Designing a nanobody against an NTF2 fold immunity protein

A phenylalanine sits on a helix of this target, a bacterial NTF2 fold immunity protein domain-containing protein, amid hydrophobic side chains fringed by acidic ones. Our binder is a nanobody of 118 residues.

The target sequence, possibly a single domain, is: MSVENAKLVLENFINQMKDWEKKWGNILEKNPDLIFNEEGMESRLNELVMIQNEYLSDKALSLKQDRRITLTFGIPPEYEQVISKENIINERKIEFYTKNNEGKESRFYTLIYENNNWKIDIMKIDSLDWKSSRQVF

The starting nanobody is: QVQLQESGGGLVQAGGSLRLSCAASGTTISNFVMGWYRQAPGKERELVAGIDNRGYTFYADSVKSRFTISRDNAKNTVYLQMNSLKPEDTAVYYCAAVDALTPPKLYWGQGTQVTVSS

Modelled complex:
Amino acid sequence: MSVENAKLVLENFINQMKDWEKKWGNILEKNPDLIFNEEGMESRLNELVMIQNEYLSDKALSLKQDRRITLTFGIPPEYEQVISKENIINERKIEFYTKNNEGKESRFYTLIYENNNWKIDIMKIDSLDWKSSRQVF
Amino acid sequence: QVQLQESGGGLVQAGGSLRLSCAASGTTISNFVMGWYRQAPGKERELVAGIDNRGYTFYADSVKSRFTISRDNAKNTVYLQMNSLKPEDTAVYYCAAVDALTPPKLYWGQGTQVTVSS
């Protein structure tokens, strides 16, 4: 239950999401018909769901799938971000901010220790320089 | 139940312009990828243009620079502005929408006829 372990979990999630976005962005850019094909969409969705099942908490996974899914070409990747700040709440809960390629802290994550692993419980996206935010999951 | 309704088709002279609309009902389209397909007599349906939920657009080579897809999520509507129309643009134009349900769901409109006379 260490901050290092929680940070590694979040970094791995961000990198897998970024890689998923880059893979499908390239595929769809070369053949955009695939996004209007139910089988092509299913493959893309199944890969996303596999990542989410590995990293998200039970609470986050209980939300409707449409709140957790991005139907974008991934150009540029939304998950191309780095952790900029961490805030330890307690032994089982840590908060992180991430910043984008422009240096803006644009996302917020809450990780919780659940079922002997660190899991991602909440992600929020900044609005109006954190005067408001949108919770994705 | 999700429905897509196209409008704005018609007869136009070559070089003219038309603006197609696709109004959605039964859901909000803000998280959908939207597109336009067309089918000319005796040909397969082909992708014309698409726009993702963040506003990224893509076009078939045959319509690039002449057509513009856009979306207005507040009006639950997607548009296709068609300029410099040619007789080969004559087709039935269909709106398409994809959501991210499990399984993923593809929706089609009923189509609107565009006829470009020489």

Every structure and every effect described here comes from computational prediction, and nothing is measured. Residues are numbered sequentially along each chain, without an antibody scheme.

At the start, target Phe36 is surrounded by the binder's Val33 in CDR1, Phe58 in CDR2, Ala96, Val98 and Leu106 in CDR3, and framework residues Tyr37 and Leu47. Each variant is made from, and compared with, the best binder so far, which we call the parent sequence.

In CDR1, Asn31 grazes target Asp66 and Leu71. In CDR2, Arg54 lies against target Thr72, forms a salt bridge with Glu78 and hydrogen bonds to the Pro76 backbone. Should N31Y with R54K be considered a gain-of-binding variant? No, it is predicted to lose binding. Tyr31 meets target Asp66, and Lys54 keeps the salt bridge while bonding to Thr70 instead of Pro76. Losses elsewhere, including the hydrogen bond from binder Tyr37 to target Asp33, may outweigh these contacts.

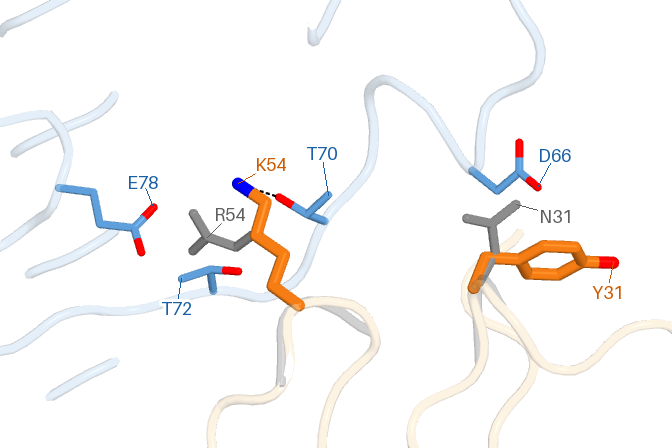
R54K and N31Y near target Asp66, Thr70, Thr72 and Glu78, with the old binder laid onto the new pose, old side chains gray, new ones orange and target residues blue. Throughout, dashed lines are the polar contacts of just the one model drawn; the text follows the consensus of the predictions, so the two can differ.

In CDR3, Val98 touches target Phe36 and Met41, and Pro104 rests on target Met41, Glu42 and Leu45. Do V98I and P104T leave binding unchanged? No, predicted binding goes down. Ile98 keeps both partners, but Thr104 only brushes target Glu38, so losing the proline ring's fit against the helix is a likely cost.

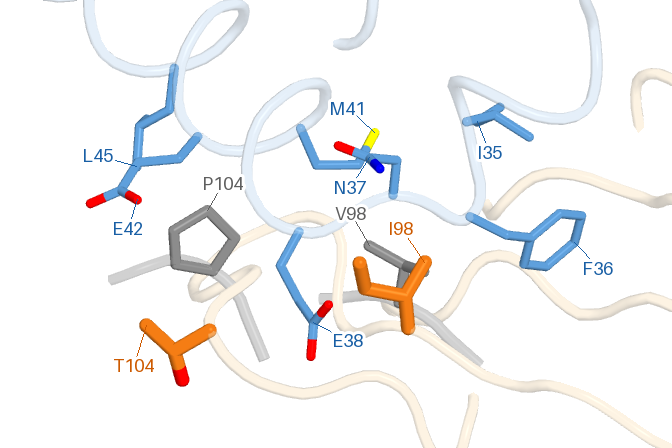
V98I and P104T beside target Phe36, Glu38, Met41, Glu42 and Leu45.

In CDR1, Phe32 has no lasting contact, and Gly35 just reaches target Phe36. Do F32E and G35K make this a better or a worse binder? A far worse one, by prediction, with no reliable placement on the target. Lysine may crowd target Phe36, or glutamate may unsettle the binder's loop, but we cannot separate the two.

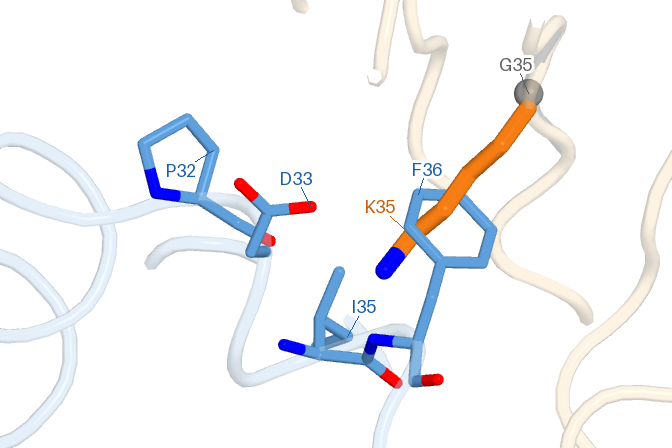
G35K near target Pro32, Asp33, Ile35 and Phe36, with the variant laid onto the earlier design's pose.

Binder Val33 nestles against target Ile35, Phe36 and Leu71, while Thr102 in CDR3 skims target Leu45 and Gln65. What's the verdict on V33W with T102E? Strongly unfavourable, with much weaker predicted binding and no convincing bound arrangement. Tryptophan is plausibly too large for valine's niche, though the added charge could also matter.

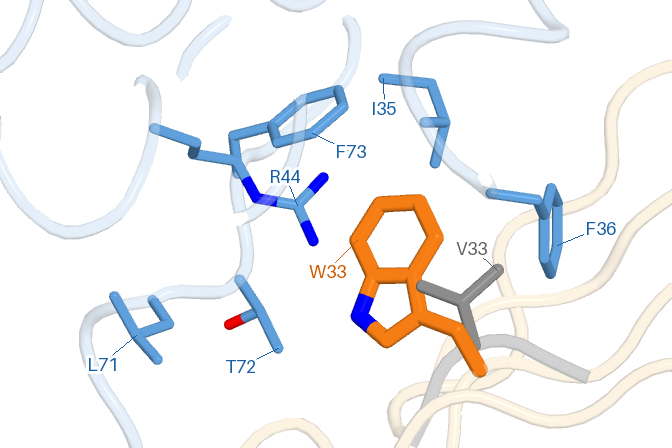
V33W among target Ile35, Phe36, Leu71 and Phe73.

In CDR2, Asp52 contacts target Thr72, and Tyr56 covers target Phe73 and Ile75. Might the variant with D52Q and Y56V be expected to bind more poorly? Yes, far poorer binding is expected, and the complex becomes uncertain. Valine probably cannot span the surface that the aromatic ring covers, and glutamine's share is unknown.

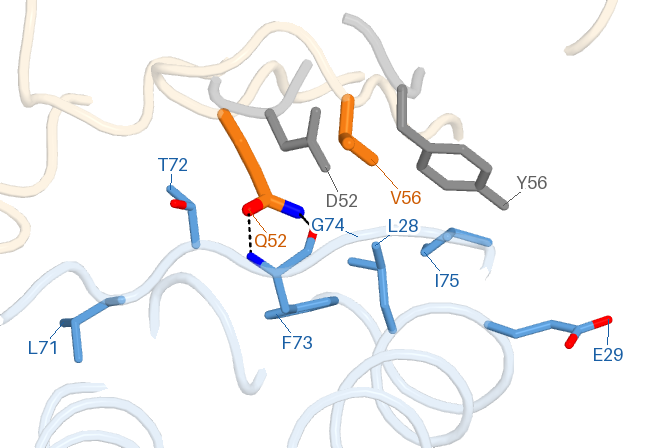
D52Q and Y56V near target Leu28, Thr72, Phe73 and Ile75.

Recall that binder Val33 touches target Ile35, Phe36 and Leu71, while binder Asp52 and Arg54 meet target Thr72, the arginine also holding Pro76 and Glu78. Would the nanobody bind better or worse after V33I, D52T and R54K? Better, the prediction says, and this becomes the parent sequence. The binder shifts: Ile33 trades target Leu71 for Phe73, Thr52 grazes target Leu28, and Lys54 keeps the salt bridge. Binder Tyr56 and Phe58 also reach target Leu28, and Leu106 gains target Met41. Broader hydrophobic packing may explain the gain, but no single edit can claim it.

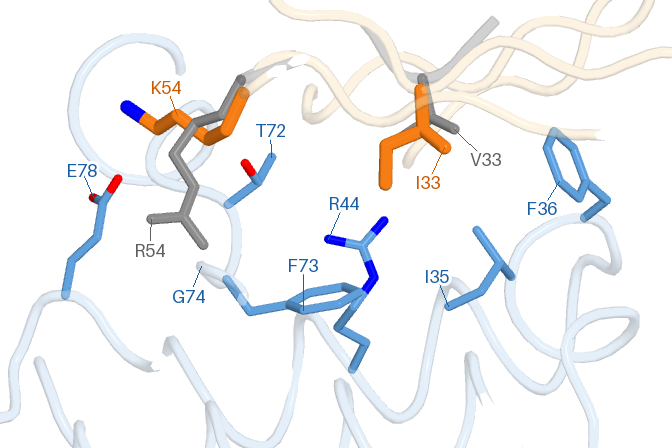
R54K and V33I with target Ile35, Phe36, Phe73 and Glu78.

Binder Ala96 touches target Phe36, and Pro104 now rests on target Met41 and Leu45. Should A96S with P104L count as a gain-of-binding variant? No, it loses binding in the prediction. Both positions keep their partners, Leu104 adds target Glu42, and binder Ala100 gains a backbone hydrogen bond with target Leu71. The contacts do not explain the decline.

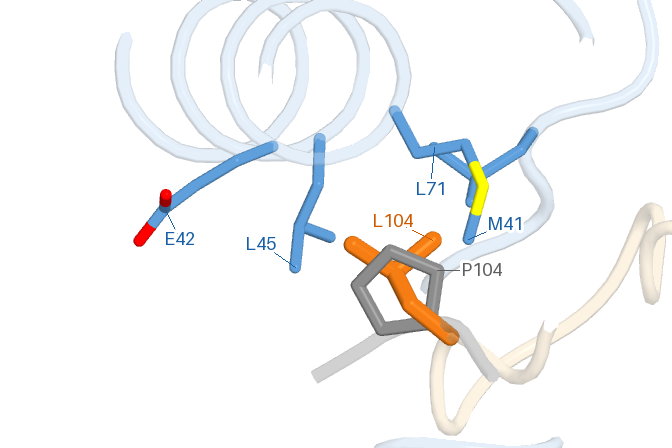
P104L beside target Met41, Glu42, Leu45 and Leu71.

In CDR3, Leu101 leans on target Asp66, and Leu106 on target Phe36 and Met41. Do L101F and L106V leave binding unchanged? No, computed binding falls. Phe101 adds target Thr70, but the shorter Val106 misses target Met41, and binder Pro104 lets go of target Leu45. Thinner coverage of that helix is a reasonable explanation.

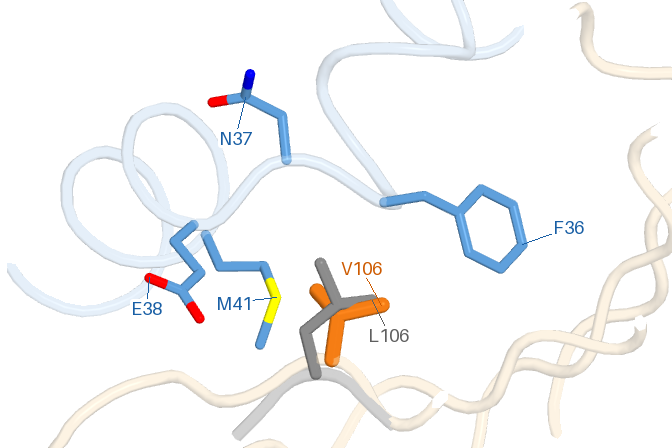
L106V near target Phe36, Asn37, Glu38 and Met41.

Binder Phe58 spans target Leu28, Pro32 and Phe36, while Pro104 sits on target Met41 and Leu45. Can you judge whether F58M and P104Y give a better or a worse binder? A much worse binder is predicted, without a dependable docking position. Losing one aromatic ring and forcing another against the helix could each spoil the fit.

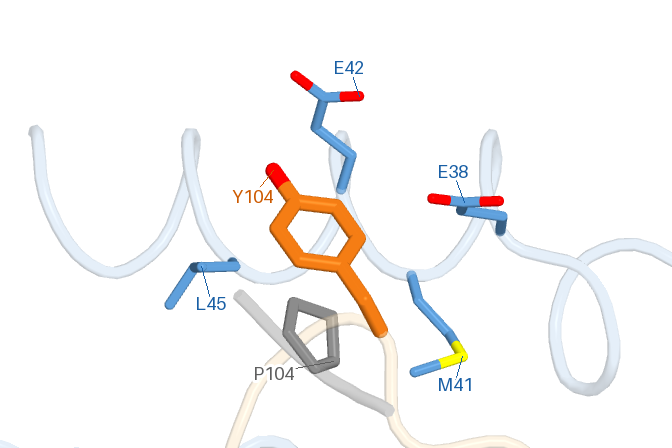
P104Y beside target Glu38, Met41, Glu42 and Leu45.

Start again from those contacts of binder Phe58 and Pro104, and add Ala96, which touches target Phe36. What's the verdict on F58I, A96L and P104R? Unfavourable, with weaker modelled binding. Arg104 forms a salt bridge with target Glu42 and Leu96 still touches target Phe36, but Ile58 no longer reaches that ring. The new charge pair seems not to make up for the lost packing.

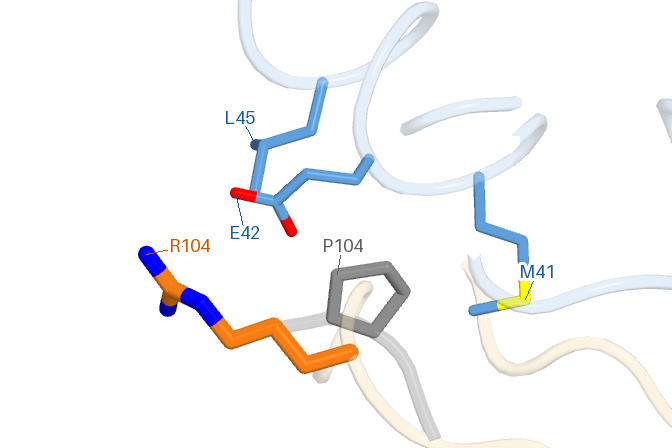
P104R with target Met41, Glu42 and Leu45.

Binder Asn31 now skims target Thr70 and Thr72, and Leu101 lies against target Asp66. Might N31Y with L101G be expected to bind more poorly? No, it is expected to bind better, and both edits join the parent sequence. Tyr31 skims the same residues, and Gly101 only brushes target Leu45 and Ile69, so the contacts offer little explanation. Perhaps it helps to remove a greasy side chain from beside a carboxylate, or to let the loop bend differently.

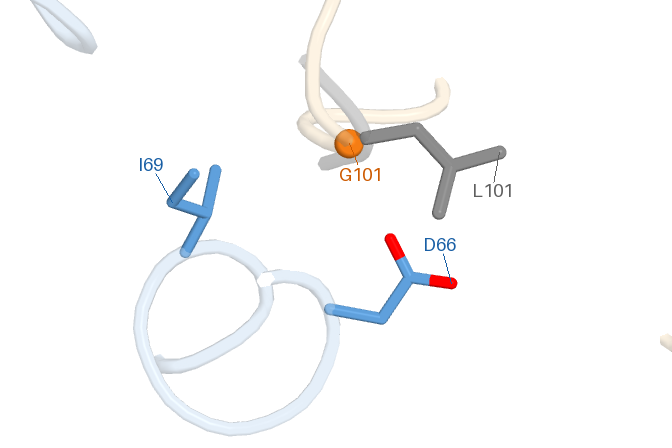
L101G near target Asp66 and Ile69.

In CDR2, Asn53 hydrogen bonds to target Thr72, while in CDR3 Val98 touches target Phe36 and Met41. Would binding be better or worse after N53D and V98L? Far worse, according to the prediction. Both new residues keep the old partners, yet binder Ile33 loses target Ile35 and binder Leu47 loses target Phe36. The larger leucine may push its neighbours off the hydrophobic patch.

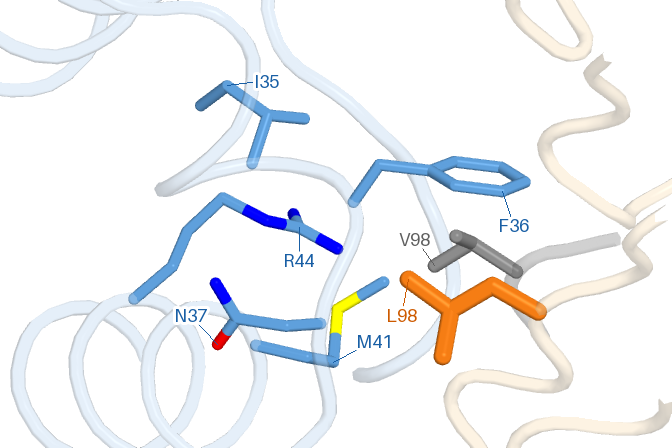
V98L among target Ile35, Phe36, Met41 and Arg44.

Binder Gly35 lies at the edge of target Phe36, and Thr102 lightly touches target Leu45, Gln65 and Ile69. Should G35M with T102K be considered a gain-of-binding variant? No, a large loss is predicted, and no trustworthy complex emerges. As with G35K, a long side chain may find no room at position 35, although neither variant tests that alone.

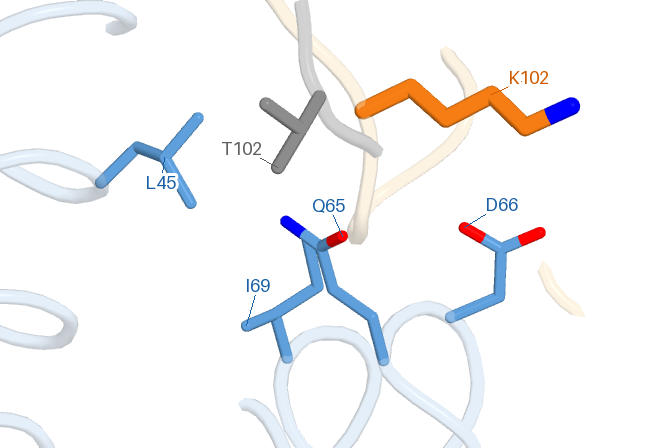
T102K near target Leu45, Gln65, Asp66 and Ile69.

Binder Asn53 still bonds to target Thr72, and Thr102 has those same light contacts. Do N53D and T102P leave binding unchanged? No, predicted binding goes up, and the parent sequence takes both edits. Asp53 keeps the hydrogen bond, and Pro102 grazes target Leu45 and Leu71. Binder Lys54 gains its own bond to target Thr72, and Tyr31 settles on target Arg68. Proline may steady CDR3 while aspartate orients the adjacent lysine. Since N53D is tolerated here, V98L becomes the likelier cause of the earlier drop.

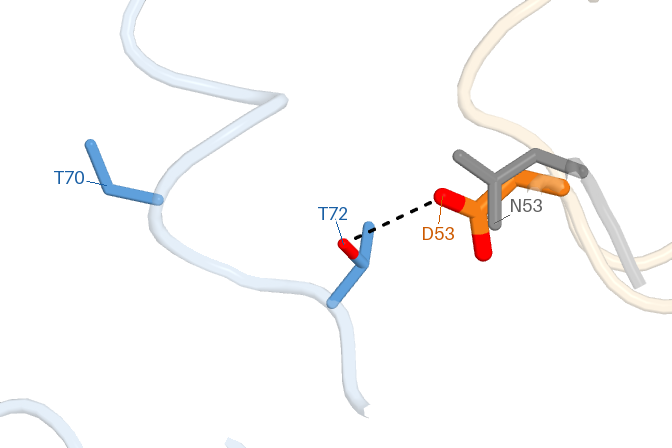
N53D beside target Thr70 and Thr72.

Binder Tyr31 now lies on target Arg68 and Ile69, and Asp99 in CDR3 just reaches target Met41 and Arg68. Would you say Y31R and D99N make a better or a worse binder? A worse one, as modelled. Neither new residue holds a steady contact, and binder Asp53 and Lys54 lose their hydrogen bonds to target Thr72. Both edits make the binder more positive near target Arg68, so repulsion may contribute.

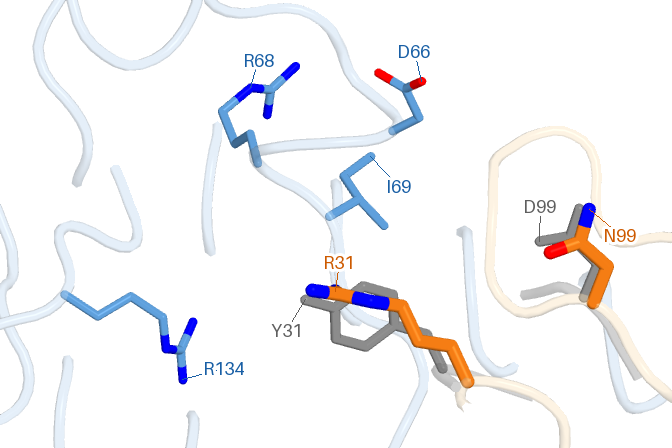
Y31R and D99N near target Asp66, Arg68, Ile69 and Arg134.

Binder Gly35 brushes target Phe36, and Leu106 bridges that ring and target Met41. What's the verdict on G35S with L106W? Very unfavourable, with much weaker computed binding. The binder moves, Ser35 makes no lasting contact, Trp106 keeps only target Met41, and binder Ile33 loses target Ile35 and Phe73. Extra bulk around target Phe36 probably displaces the nanobody.

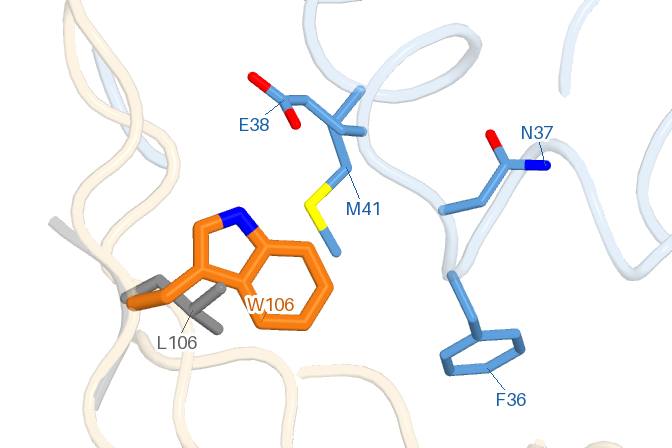
L106W near target Phe36, Glu38 and Met41, with the old binder laid onto the new pose.

Binder Ile33 fits against target Ile35 and Phe73, while Thr52 hardly reaches target Leu28. Might I33L with T52N be expected to bind more poorly? Yes, much poorer binding is expected. Leu33 touches target Leu28, Ile35 and Phe36 but leaves Phe73, which binder Asn52 only grazes, and Tyr31 loses target Arg68. Leucine and isoleucine are the same size, so branching may matter here, though T52N could share the blame.

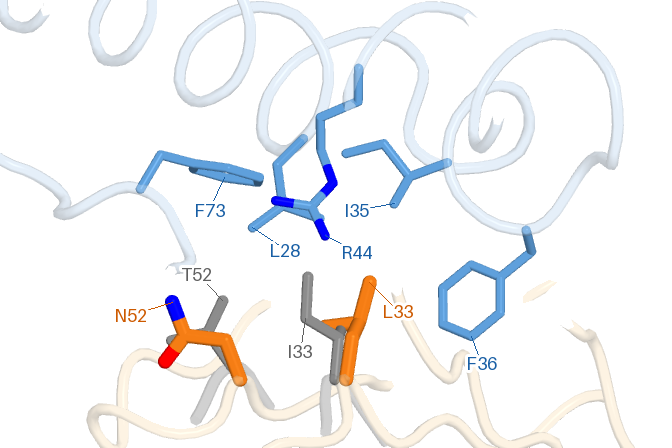
I33L and T52N among target Leu28, Ile35, Phe36 and Phe73.

The best design overall carries N31Y, V33I, D52T, N53D, R54K, L101G and T102P. It is predicted to bind far better than the starting nanobody, and its interface is modelled with confidence.

Its sequence is: QVQLQESGGGLVQAGGSLRLSCAASGTTISYFIMGWYRQAPGKERELVAGITDKGYTFYADSVKSRFTISRDNAKNTVYLQMNSLKPEDTAVYYCAAVDAGPPPKLYWGQGTQVTVSS

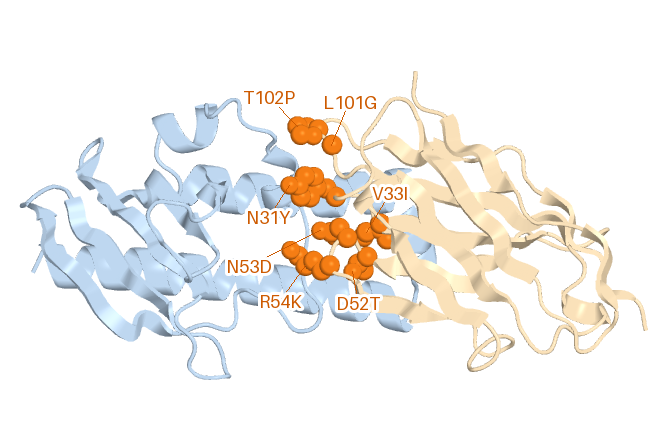
The whole final complex, with the target pale blue, the binder pale orange and the side chains that differ from the start as orange spheres.

What, then, does this target want? The predictions favour a close hydrophobic enclosure for target Phe36, built from binder Tyr37, Leu47, Phe58, Ala96, Val98 and Leu106, with glycine left at position 35. Beside it, they favour Ile33 against target Ile35 and Phe73, aromatic rings at binder positions 56 and 58 over target Leu28, and the compact Pro104 against target Met41, Glu42 and Leu45.

Around the rim, the favoured design supplies polar partners. Binder Tyr37 and Tyr56 hydrogen bond to target Asp33 and Glu29 respectively, Asp53 and Lys54 both bond to target Thr72, and the lysine also pairs with target Glu78. Binder Tyr31 covers target Arg68 and Ile69, while Gly101 and Pro102 may serve mainly to shape their loop.

The predictions discourage extra bulk at binder positions 35, 96 and 98, tryptophan at 33 or 106, and the loss of Pro104 or either CDR2 aromatic ring. These edits all come in combinations, so treat each warning as a trend. Above all, the predictions favour preserving the fit around target Phe36 over adding a contact somewhere else.